# Designing an antibody Fv against Shewanella FliT

The target is FliT, the flagella biosynthesis chaperone for FliD, from Shewanella.

Target sequence: MKQLNELNELNITLSDTLNQLTRIPAEYPQTDELVSNLQVLVGERQLLLNVLVADASMTDADYLQCQLDLTKEFTIKANHIMADRQALLHAGSKNKRQISVYETIDSNR

Starting Fv, numbered sequentially along each chain: VH: QVQLQESGPGLVKPSETLSLTCTVSGFSSSRGLVHWVRQAPGKGLEWLGVILHKGSAAYNTPFTSRLTISVDTSKNQFSLKLSSVTAADTAVYYCARTDGPNRYHWGQGTLVTVSS VL: EIVLTQSPDFQSVTPKEKVTITCRASQSVGSSLHWYQQKPDQSPKLLIKHASTLVSGIPSRFSGSGSGTDFTLTINSLEAEDAATYYCQQSGGVAWTFGQGTKLEIK

The predicted pose of the binder on its target:
Amino acid sequence: MKQLNELNELNITLSDTLNQLTRIPAEYPQTDELVSNLQVLVGERQLLLNVLVADASMTDADYLQCQLDLTKEFTIKANHIMADRQALLHAGSKNKRQISVYETIDSNR
Amino acid sequence: QVQLQESGPGLVKPSETLSLTCTVSGFSSSRGLVHWVRQAPGKGLEWLGVILHKGSAAYNTPFTSRLTISVDTSKNQFSLKLSSVTAADTAVYYCARTDGPNRYHWGQGTLVTVSS
Amino acid sequence: EIVLTQSPDFQSVTPKEKVTITCRASQSVGSSLHWYQQKPDQSPKLLIKHASTLVSGIPSRFSGSGSGTDFTLTINSLEAEDAATYYCQQSGGVAWTFGQGTKLEIK
Repeated sequence: MKQLNELNELNITLSDTLNQLTRIPAEYPQTDELVSNLQVLVGERQLLLNVLVADASMTDADYLQCQLDLTKEFTIKANHIMADRQALLHAGSKNKRQISVYETIDSNR
Repeated sequence: QVQLQESGPGLVKPSETLSLTCTVSGFSSSRGLVHWVRQAPGKGLEWLGVILHKGSAAYNTPFTSRLTISVDTSKNQFSLKLSSVTAADTAVYYCARTDGPNRYHWGQGTLVTVSS
Repeated sequence: EIVLTQSPDFQSVTPKEKVTITCRASQSVGSSLHWYQQKPDQSPKLLIKHASTLVSGIPSRFSGSGSGTDFTLTINSLEAEDAATYYCQQSGGVAWTFGQGTKLEIK
């Protein structure tokens, strides 16, 4: 029960973080913190899911299917966000001889 | 800046419970994972387990029957209890915090010797 | 369990030379592979995160490469202060695992 509440609250926070990242252009500096927060939330969610799946008292198949569906949704959204950021880094590299108008937006990738 | 400090008794008798505390100070965020790792003298690093700030924890398989990791969020303190210790549990014990794959903070470690 | 195997276990190296240490994972960890330096009586110090990202404050002579199962730590022009034990660590799942370590000594 307590672990289900933690996972439900975390899912809300993770979804909100993904939605903010979708609305903010990838070149904006505040996305660096949001991406870092997203990565933390994914790690915490992996731990909670690991604990939940190992719990012998967890028998709610519909709830577990819901979590699989959310994992797919979160993964798709995260992949799009990371692809946009990676494309921005590649665009900056390709255009270096034209102008240096692109700052280093995110040196992580 | 986030800092971690392990504390506890340096000497524990065989068959007793080893009890350590990791205090997190500096910049405080409630998010992130705290891991416990140990290193026996002259040996490599061994992962013990992990906990998130709300108390959900996972353990390395050999330790599941003896190890409890817990948290007091009001004090930013993480605790490790390892029961039924033997000389094989003599090690330097570390806590380490991750608040993302890009941010890792390790404590200085504390030596615990198991000896009669 | 994901097993990490480092090569070599030990190497004695002349200053200014290039050193290469490898880490092989028993299954893919993507880019979730990190490198640590540990000197005697010290905690491990993170050098490289996510296979290839140099940690702030680490000298540029350190670099990392690889993905999936095969990873390399390179020290370009070894300095005396680089004598230490080096570990790889994976975080691809909830449980961490570490390589057995590679000890570097200076000739």

All structures and binding effects here are model predictions, so experiments might show otherwise.

## Variant 1

Would you keep the heavy-chain R31K/V50W variant or drop it?

Prediction: Drop it; computed binding suffers badly.

In the parent sequence, heavy-chain R31 in CDR-H1 lies against target L41 and forms a salt bridge with target E44, while heavy-chain V50 in CDR-H2 meets target L47. The variant cannot be placed reliably. Lysine may bridge less well, or tryptophan may crowd the interface.

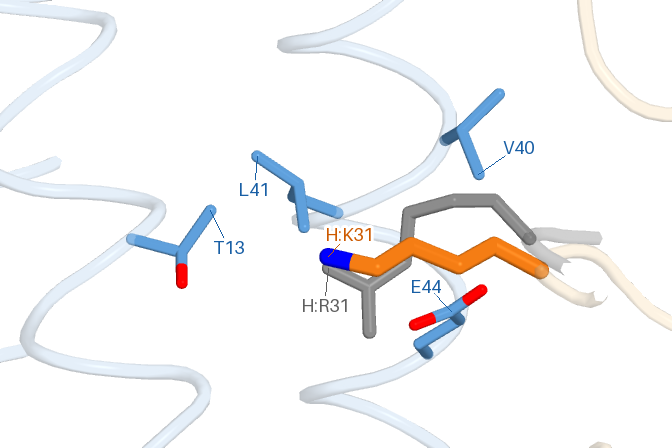
Heavy-chain R31K overlaid on the parent pose, with the old side chain gray, the new one orange, and target T13, V40, L41 and E44 blue. The close-ups each come from a single predicted structure, whose polar contacts are dashed; the text goes by what most predictions agree on, which may be fewer bonds.

## Variant 2

Should heavy-chain A58G/R103G bind worse than the parent sequence?

Prediction: Yes, it is expected to bind far worse and is dropped.

Heavy-chain A58 grazes target L47 and N50, and heavy-chain R103 in CDR-H3 hydrogen-bonds to target S36. No dependable pose emerges with the glycines, which remove both side chains and may loosen the loops.

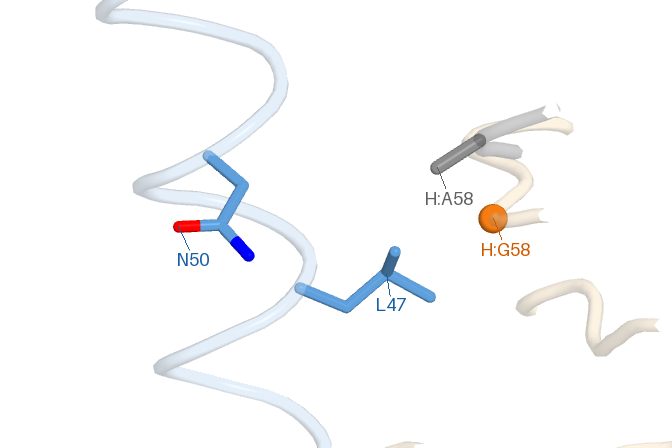
Heavy-chain A58G beside target L47 and N50.

## Variant 3

Is heavy-chain R31Y/G32R/L52Q something you would regret ordering?

Prediction: Probably; modelled binding gets much worse, so the parent sequence stays.

Target E44 engages both the side chain of heavy-chain R31 and the backbone of heavy-chain G32, while heavy-chain L52 rests on target L47 and L48. The variant's placement is uncertain. Tyrosine cannot form the salt bridge, and replacing glycine may distort the neighbouring backbone.

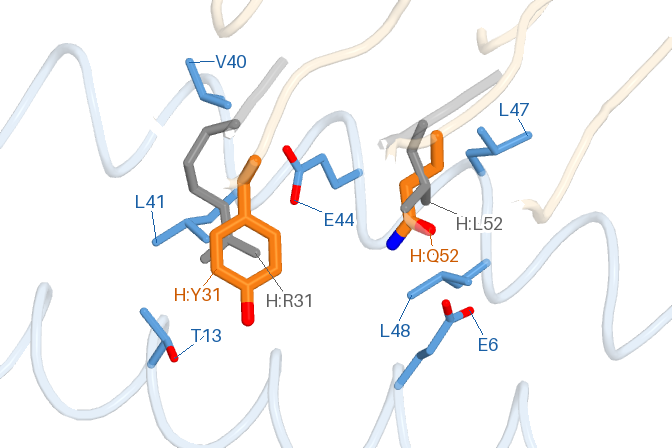
Heavy-chain R31Y/L52Q overlaid on the parent pose, near target L41, E44, L47 and L48.

## Variant 4

Pick the word for binding after heavy-chain K54H/P101D/R103S: stronger or weaker?

Prediction: Much weaker in the model, and the variant is discarded.

Heavy-chain K54 contacts target E6 and pairs with target E9, while heavy-chain P101 and R103 meet target Q39 and S36, respectively. No convincing complex results. Removing two positive charges and adding a negative one plausibly suits this glutamate-bearing surface poorly.

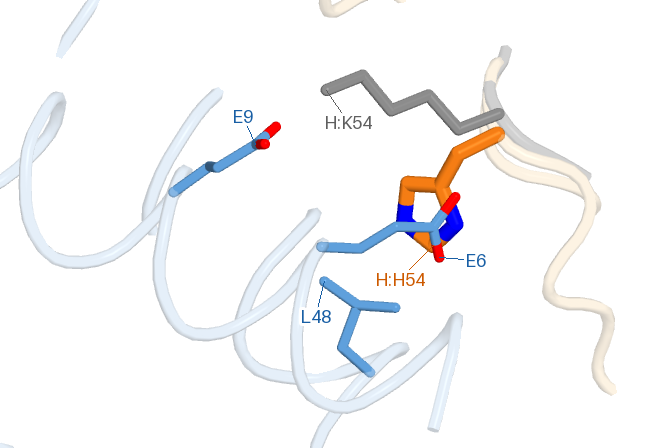
Heavy-chain K54H overlaid on the parent pose, near target E6, E9 and L48.

## Variant 5

Is the Fv a worse binder after heavy-chain R31Y/S56K?

Prediction: Yes, predicted binding is far worse, and the parent sequence stands.

The substitutions remove heavy-chain R31's salt bridge to target E44 and heavy-chain S56's hydroxyl near its hydrogen-bond partner, target E6. The new contacts are unresolved, but losing the arginine is a recurring suspect.

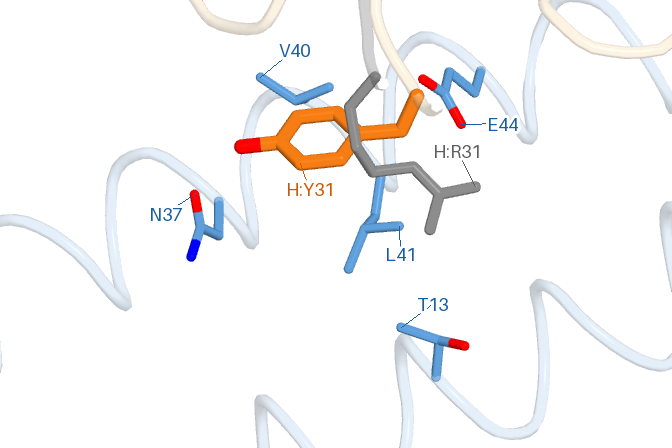
Heavy-chain R31Y overlaid on the parent pose, near target V40, L41 and E44.

## Variant 6

Would you keep or drop heavy-chain A58L with light-chain G92E?

Prediction: Keep it; computed binding improves, making this the parent sequence.

Heavy-chain A58 brushes target L47 and N50, whereas leucine brushes only N50. In CDR-L3, light-chain G92 skims target Q46, but glutamate has no consistent partner. These contacts do not explain the gain.

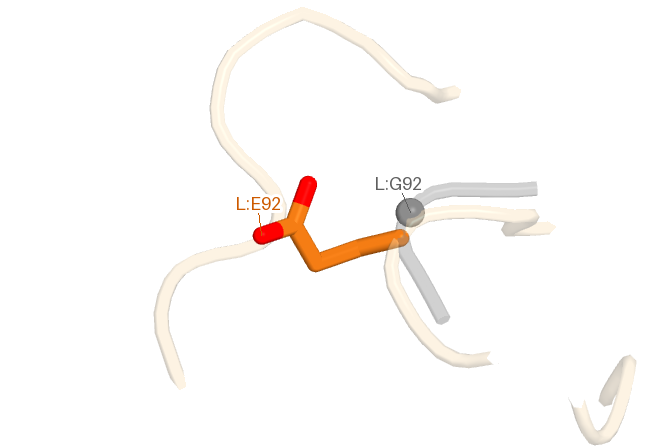
Light-chain G92E, with no target residue close enough to draw.

## Variant 7

Should heavy-chain H53E/D99V with light-chain V94Y bind worse than the parent sequence?

Prediction: Yes, it is expected to bind worse and is set aside.

Heavy-chain position 53 loses its faint contact with target E44, perhaps through charge repulsion. Heavy-chain position 99 still grazes target V40, and light-chain position 94 still covers target Q46 and L47. The pose shifts, and heavy-chain L33 no longer rests against target E44.

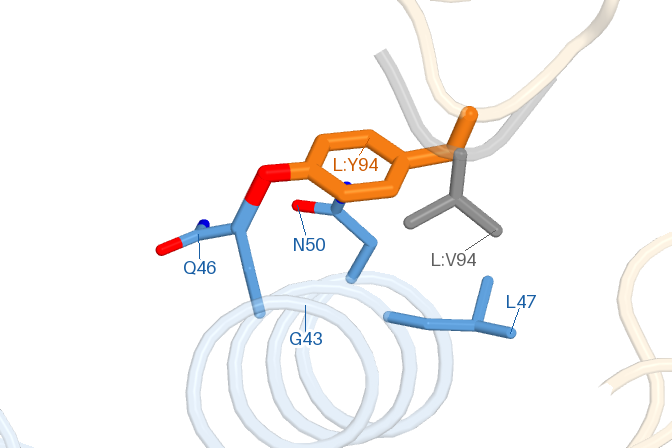
Light-chain V94Y with target G43, Q46, L47 and N50.

## Variant 8

Would you regret ordering heavy-chain I51F/N102H?

Prediction: Probably; modelled binding falls sharply, so neither substitution is kept.

Heavy-chain I51 hardly reaches target L47, and heavy-chain N102 has no stable target contact. The variant has no reliable pose, which such sparse contacts cannot explain. Larger rings might disturb the loops themselves.

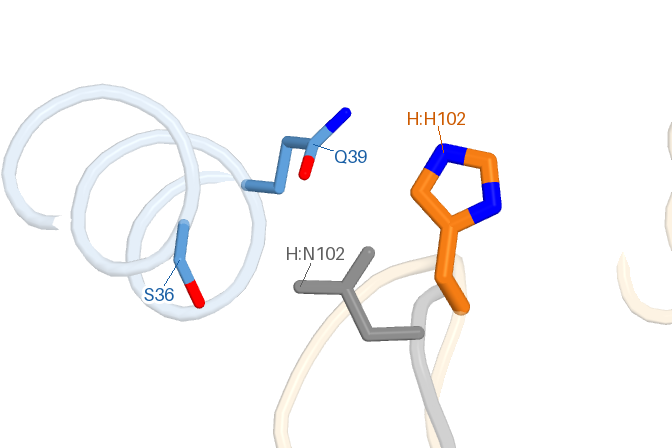
Heavy-chain N102H overlaid on the parent pose, near target S36 and Q39.

## Variant 9

Which describes binding after heavy-chain H53R/Y104M: stronger or weaker?

Prediction: Far weaker, as computed; the parent sequence is retained.

Heavy-chain H53 lightly touches target E44, while heavy-chain Y104 makes no lasting target contact. Although arginine could complement glutamate, no clear binding arrangement emerges. It may fit poorly, or the lost tyrosine may support CDR-H3.

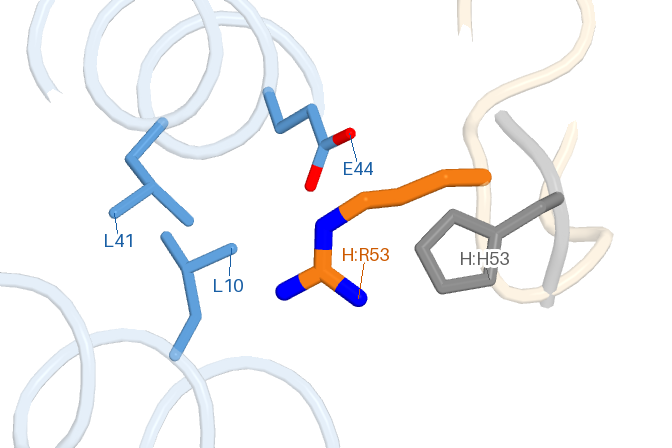
Heavy-chain H53R overlaid on the parent pose, near target L10, L41 and E44.

## Variant 10

Does heavy-chain K54Y/D99I make a worse binder than the parent sequence?

Prediction: Yes, predicted binding is much worse, and the variant is dropped.

Heavy-chain K54 lies against target E6 and bridges to target E9, while heavy-chain D99 just reaches target V40. The variant's pose is unsettled. As in variant 4, losing positive charge beside those glutamates may contribute.

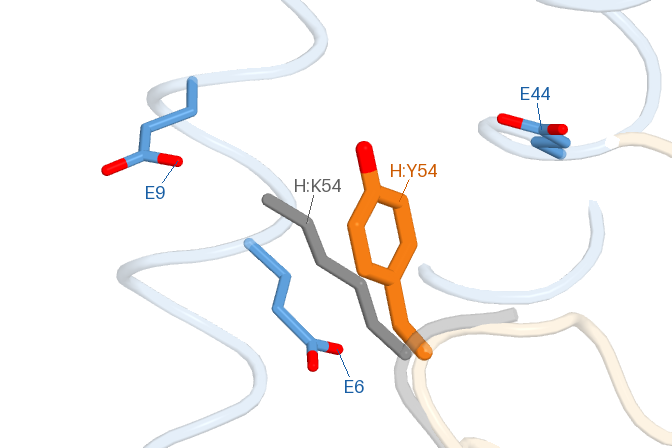
Heavy-chain K54Y with target E6, E9 and E44.

## Variant 11

Would you keep heavy-chain R31K/L33R or drop it?

Prediction: Drop it; modelled binding suffers severely.

Heavy-chain R31 and L33 both press against target E44, with the arginine supplying a salt bridge. The variant finds no trustworthy placement despite its extra positive charge, suggesting that shape matters here too.

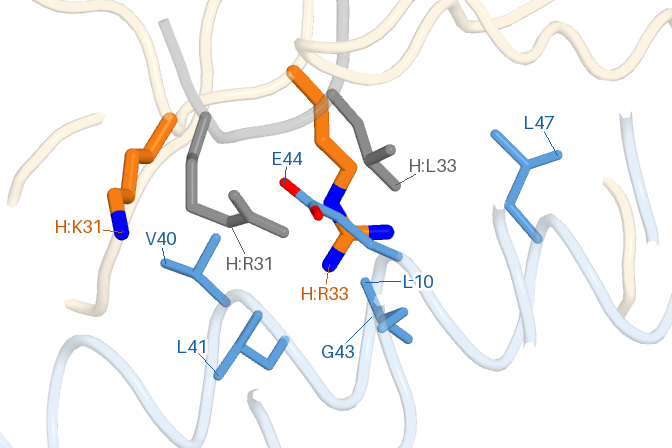
Heavy-chain R31K/L33R overlaid on the parent pose, near target L41, G43, E44 and L47.

## Variant 12

In choosing what to keep, should we expect worse binding from heavy-chain R31N/S56V?

Prediction: Yes, far worse in the model, so the parent sequence remains.

Asparagine lacks the reach and charge that heavy-chain R31 brings to target L41 and E44. Valine replaces heavy-chain S56, a hydrogen-bond partner of target E6. The resulting contacts are unknown, and either change could be responsible.

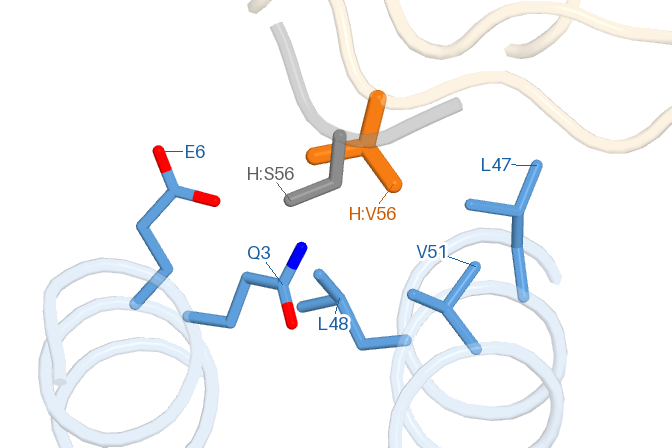
Heavy-chain S56V with target E6, L47, L48 and V51.

## Variant 13

Is heavy-chain H53R/S56H an order you would regret?

Prediction: Probably; computed binding drops steeply, and the variant is discarded.

Heavy-chain H53 skims target E44, and heavy-chain S56 bonds to target E6. The variant cannot be positioned with confidence. Sharing heavy-chain H53R with variant 9 casts suspicion on that arginine without isolating it.

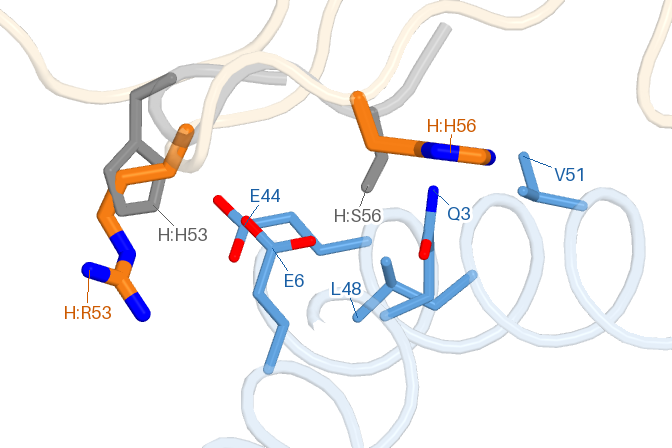
Heavy-chain H53R/S56H overlaid on the parent pose, near target E6, E44, L48 and V51.

## Variant 14

Is binding stronger or weaker after heavy-chain R31W/G100W with light-chain V94Y?

Prediction: Much weaker binding is expected, so the parent sequence stays.

Heavy-chain R31 pairs with target E44, heavy-chain G100 brushes target V40, and light-chain V94 sits on target Q46 and L47. No credible pose is found. Three bulky aromatics may crowd this helix while sacrificing the salt bridge.

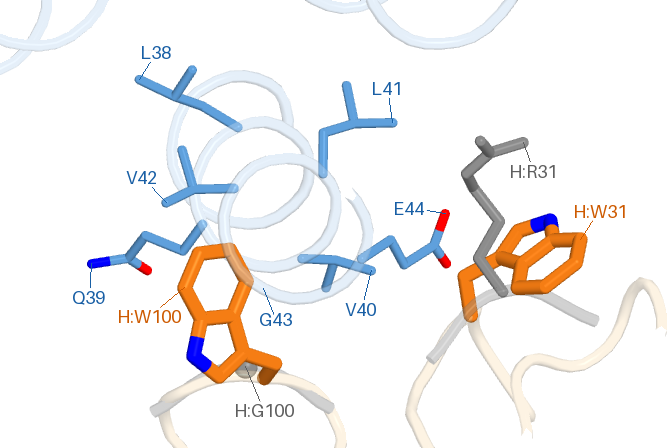
Heavy-chain R31W/G100W overlaid on the parent pose, near target Q39, V40, L41 and E44.

## Variant 15

Is the Fv a worse binder after heavy-chain L52S/S56W?

Prediction: No, it is predicted to bind better and becomes the parent sequence.

Heavy-chain position 56 trades its hydrogen bond to target E6 for broad packing across target E6, L10, L47, L48 and V51. Heavy-chain position 52, previously against target L47 and L48, now only grazes L47. Serine may make room for tryptophan to cover this largely hydrophobic patch, though neither is tested alone.

The pose shifts. Heavy-chain K54 exchanges packing against target E6 for a salt bridge with it, and light-chain V94 gains target G43. Heavy-chain G32 loses its backbone hydrogen bond to target E44, and heavy-chain L33 its packing there.

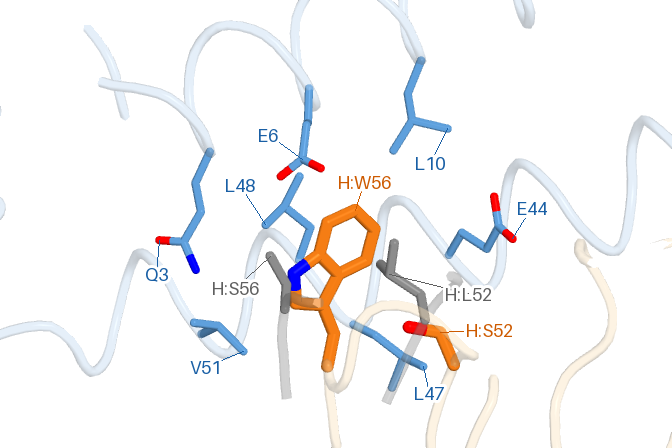
Heavy-chain L52S/S56W with target E6, L10, L47, L48 and V51.

## Variant 16

Would you keep or drop heavy-chain V34W/T98N with light-chain S32N?

Prediction: Keep it; modelled binding improves, and all three substitutions carry forward.

Neither heavy-chain position steadily contacts the target before or after, while light-chain N32 newly brushes target Q39 and N79. Elsewhere, heavy-chain H53 gains a hydrogen bond to target E44, and heavy-chain D99 and R103 settle against target V40 and S36, respectively. Heavy-chain P101 loses its packing against target Q39. The benefit may therefore come indirectly, through loop adjustment.

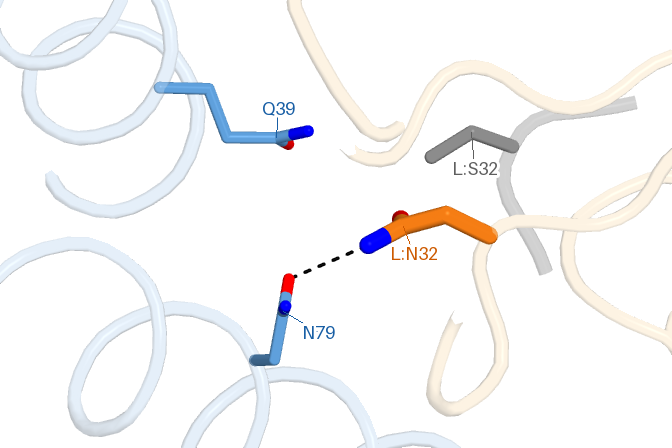
Light-chain S32N with target Q39 and N79.

## The resulting design

Variant 16 is the best overall, combining heavy-chain V34W/L52S/S56W/A58L/T98N with light-chain S32N/G92E. Its predicted binding is far better than the starting Fv's, with moderate confidence in the interface.

Final sequence: VH: QVQLQESGPGLVKPSETLSLTCTVSGFSSSRGLWHWVRQAPGKGLEWLGVISHKGWALYNTPFTSRLTISVDTSKNQFSLKLSSVTAADTAVYYCARNDGPNRYHWGQGTLVTVSS VL: EIVLTQSPDFQSVTPKEKVTITCRASQSVGSNLHWYQQKPDQSPKLLIKHASTLVSGIPSRFSGSGSGTDFTLTINSLEAEDAATYYCQQSEGVAWTFGQGTKLEIK

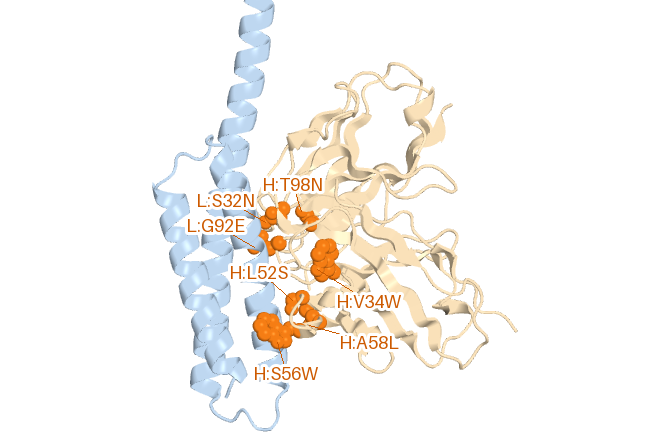
The final complex, with the target pale blue, the binder pale orange, and side chains that differ from the start as orange spheres.

## What this target wants

The predictions favor hydrophobic cover around target L47. Heavy-chain W56, paired with a small residue at position 52, spans that patch, while heavy-chain V50 and light-chain V94 supply compact nonpolar contacts.

Around it, they favor well-placed charged and polar groups. Heavy-chain R31, K54 and R103 form salt bridges with target E44, E6 and E33, respectively, and heavy-chain H53 hydrogen-bonds to target E44. Heavy-chain L33, D99 and P101 lie against target G43, V40 and V35. Further hydrogen bonds link light-chain E92 to target N79, and light-chain H50 and T53 to target Q86.

The predictions argue against replacing heavy-chain R31, even with lysine, or heavy-chain H53, K54 or R103. Variants with bulky aromatics at heavy-chain positions 50, 51 or 100, or light-chain position 94, also fare poorly. Because every variant combines substitutions, these single-position preferences remain inferences.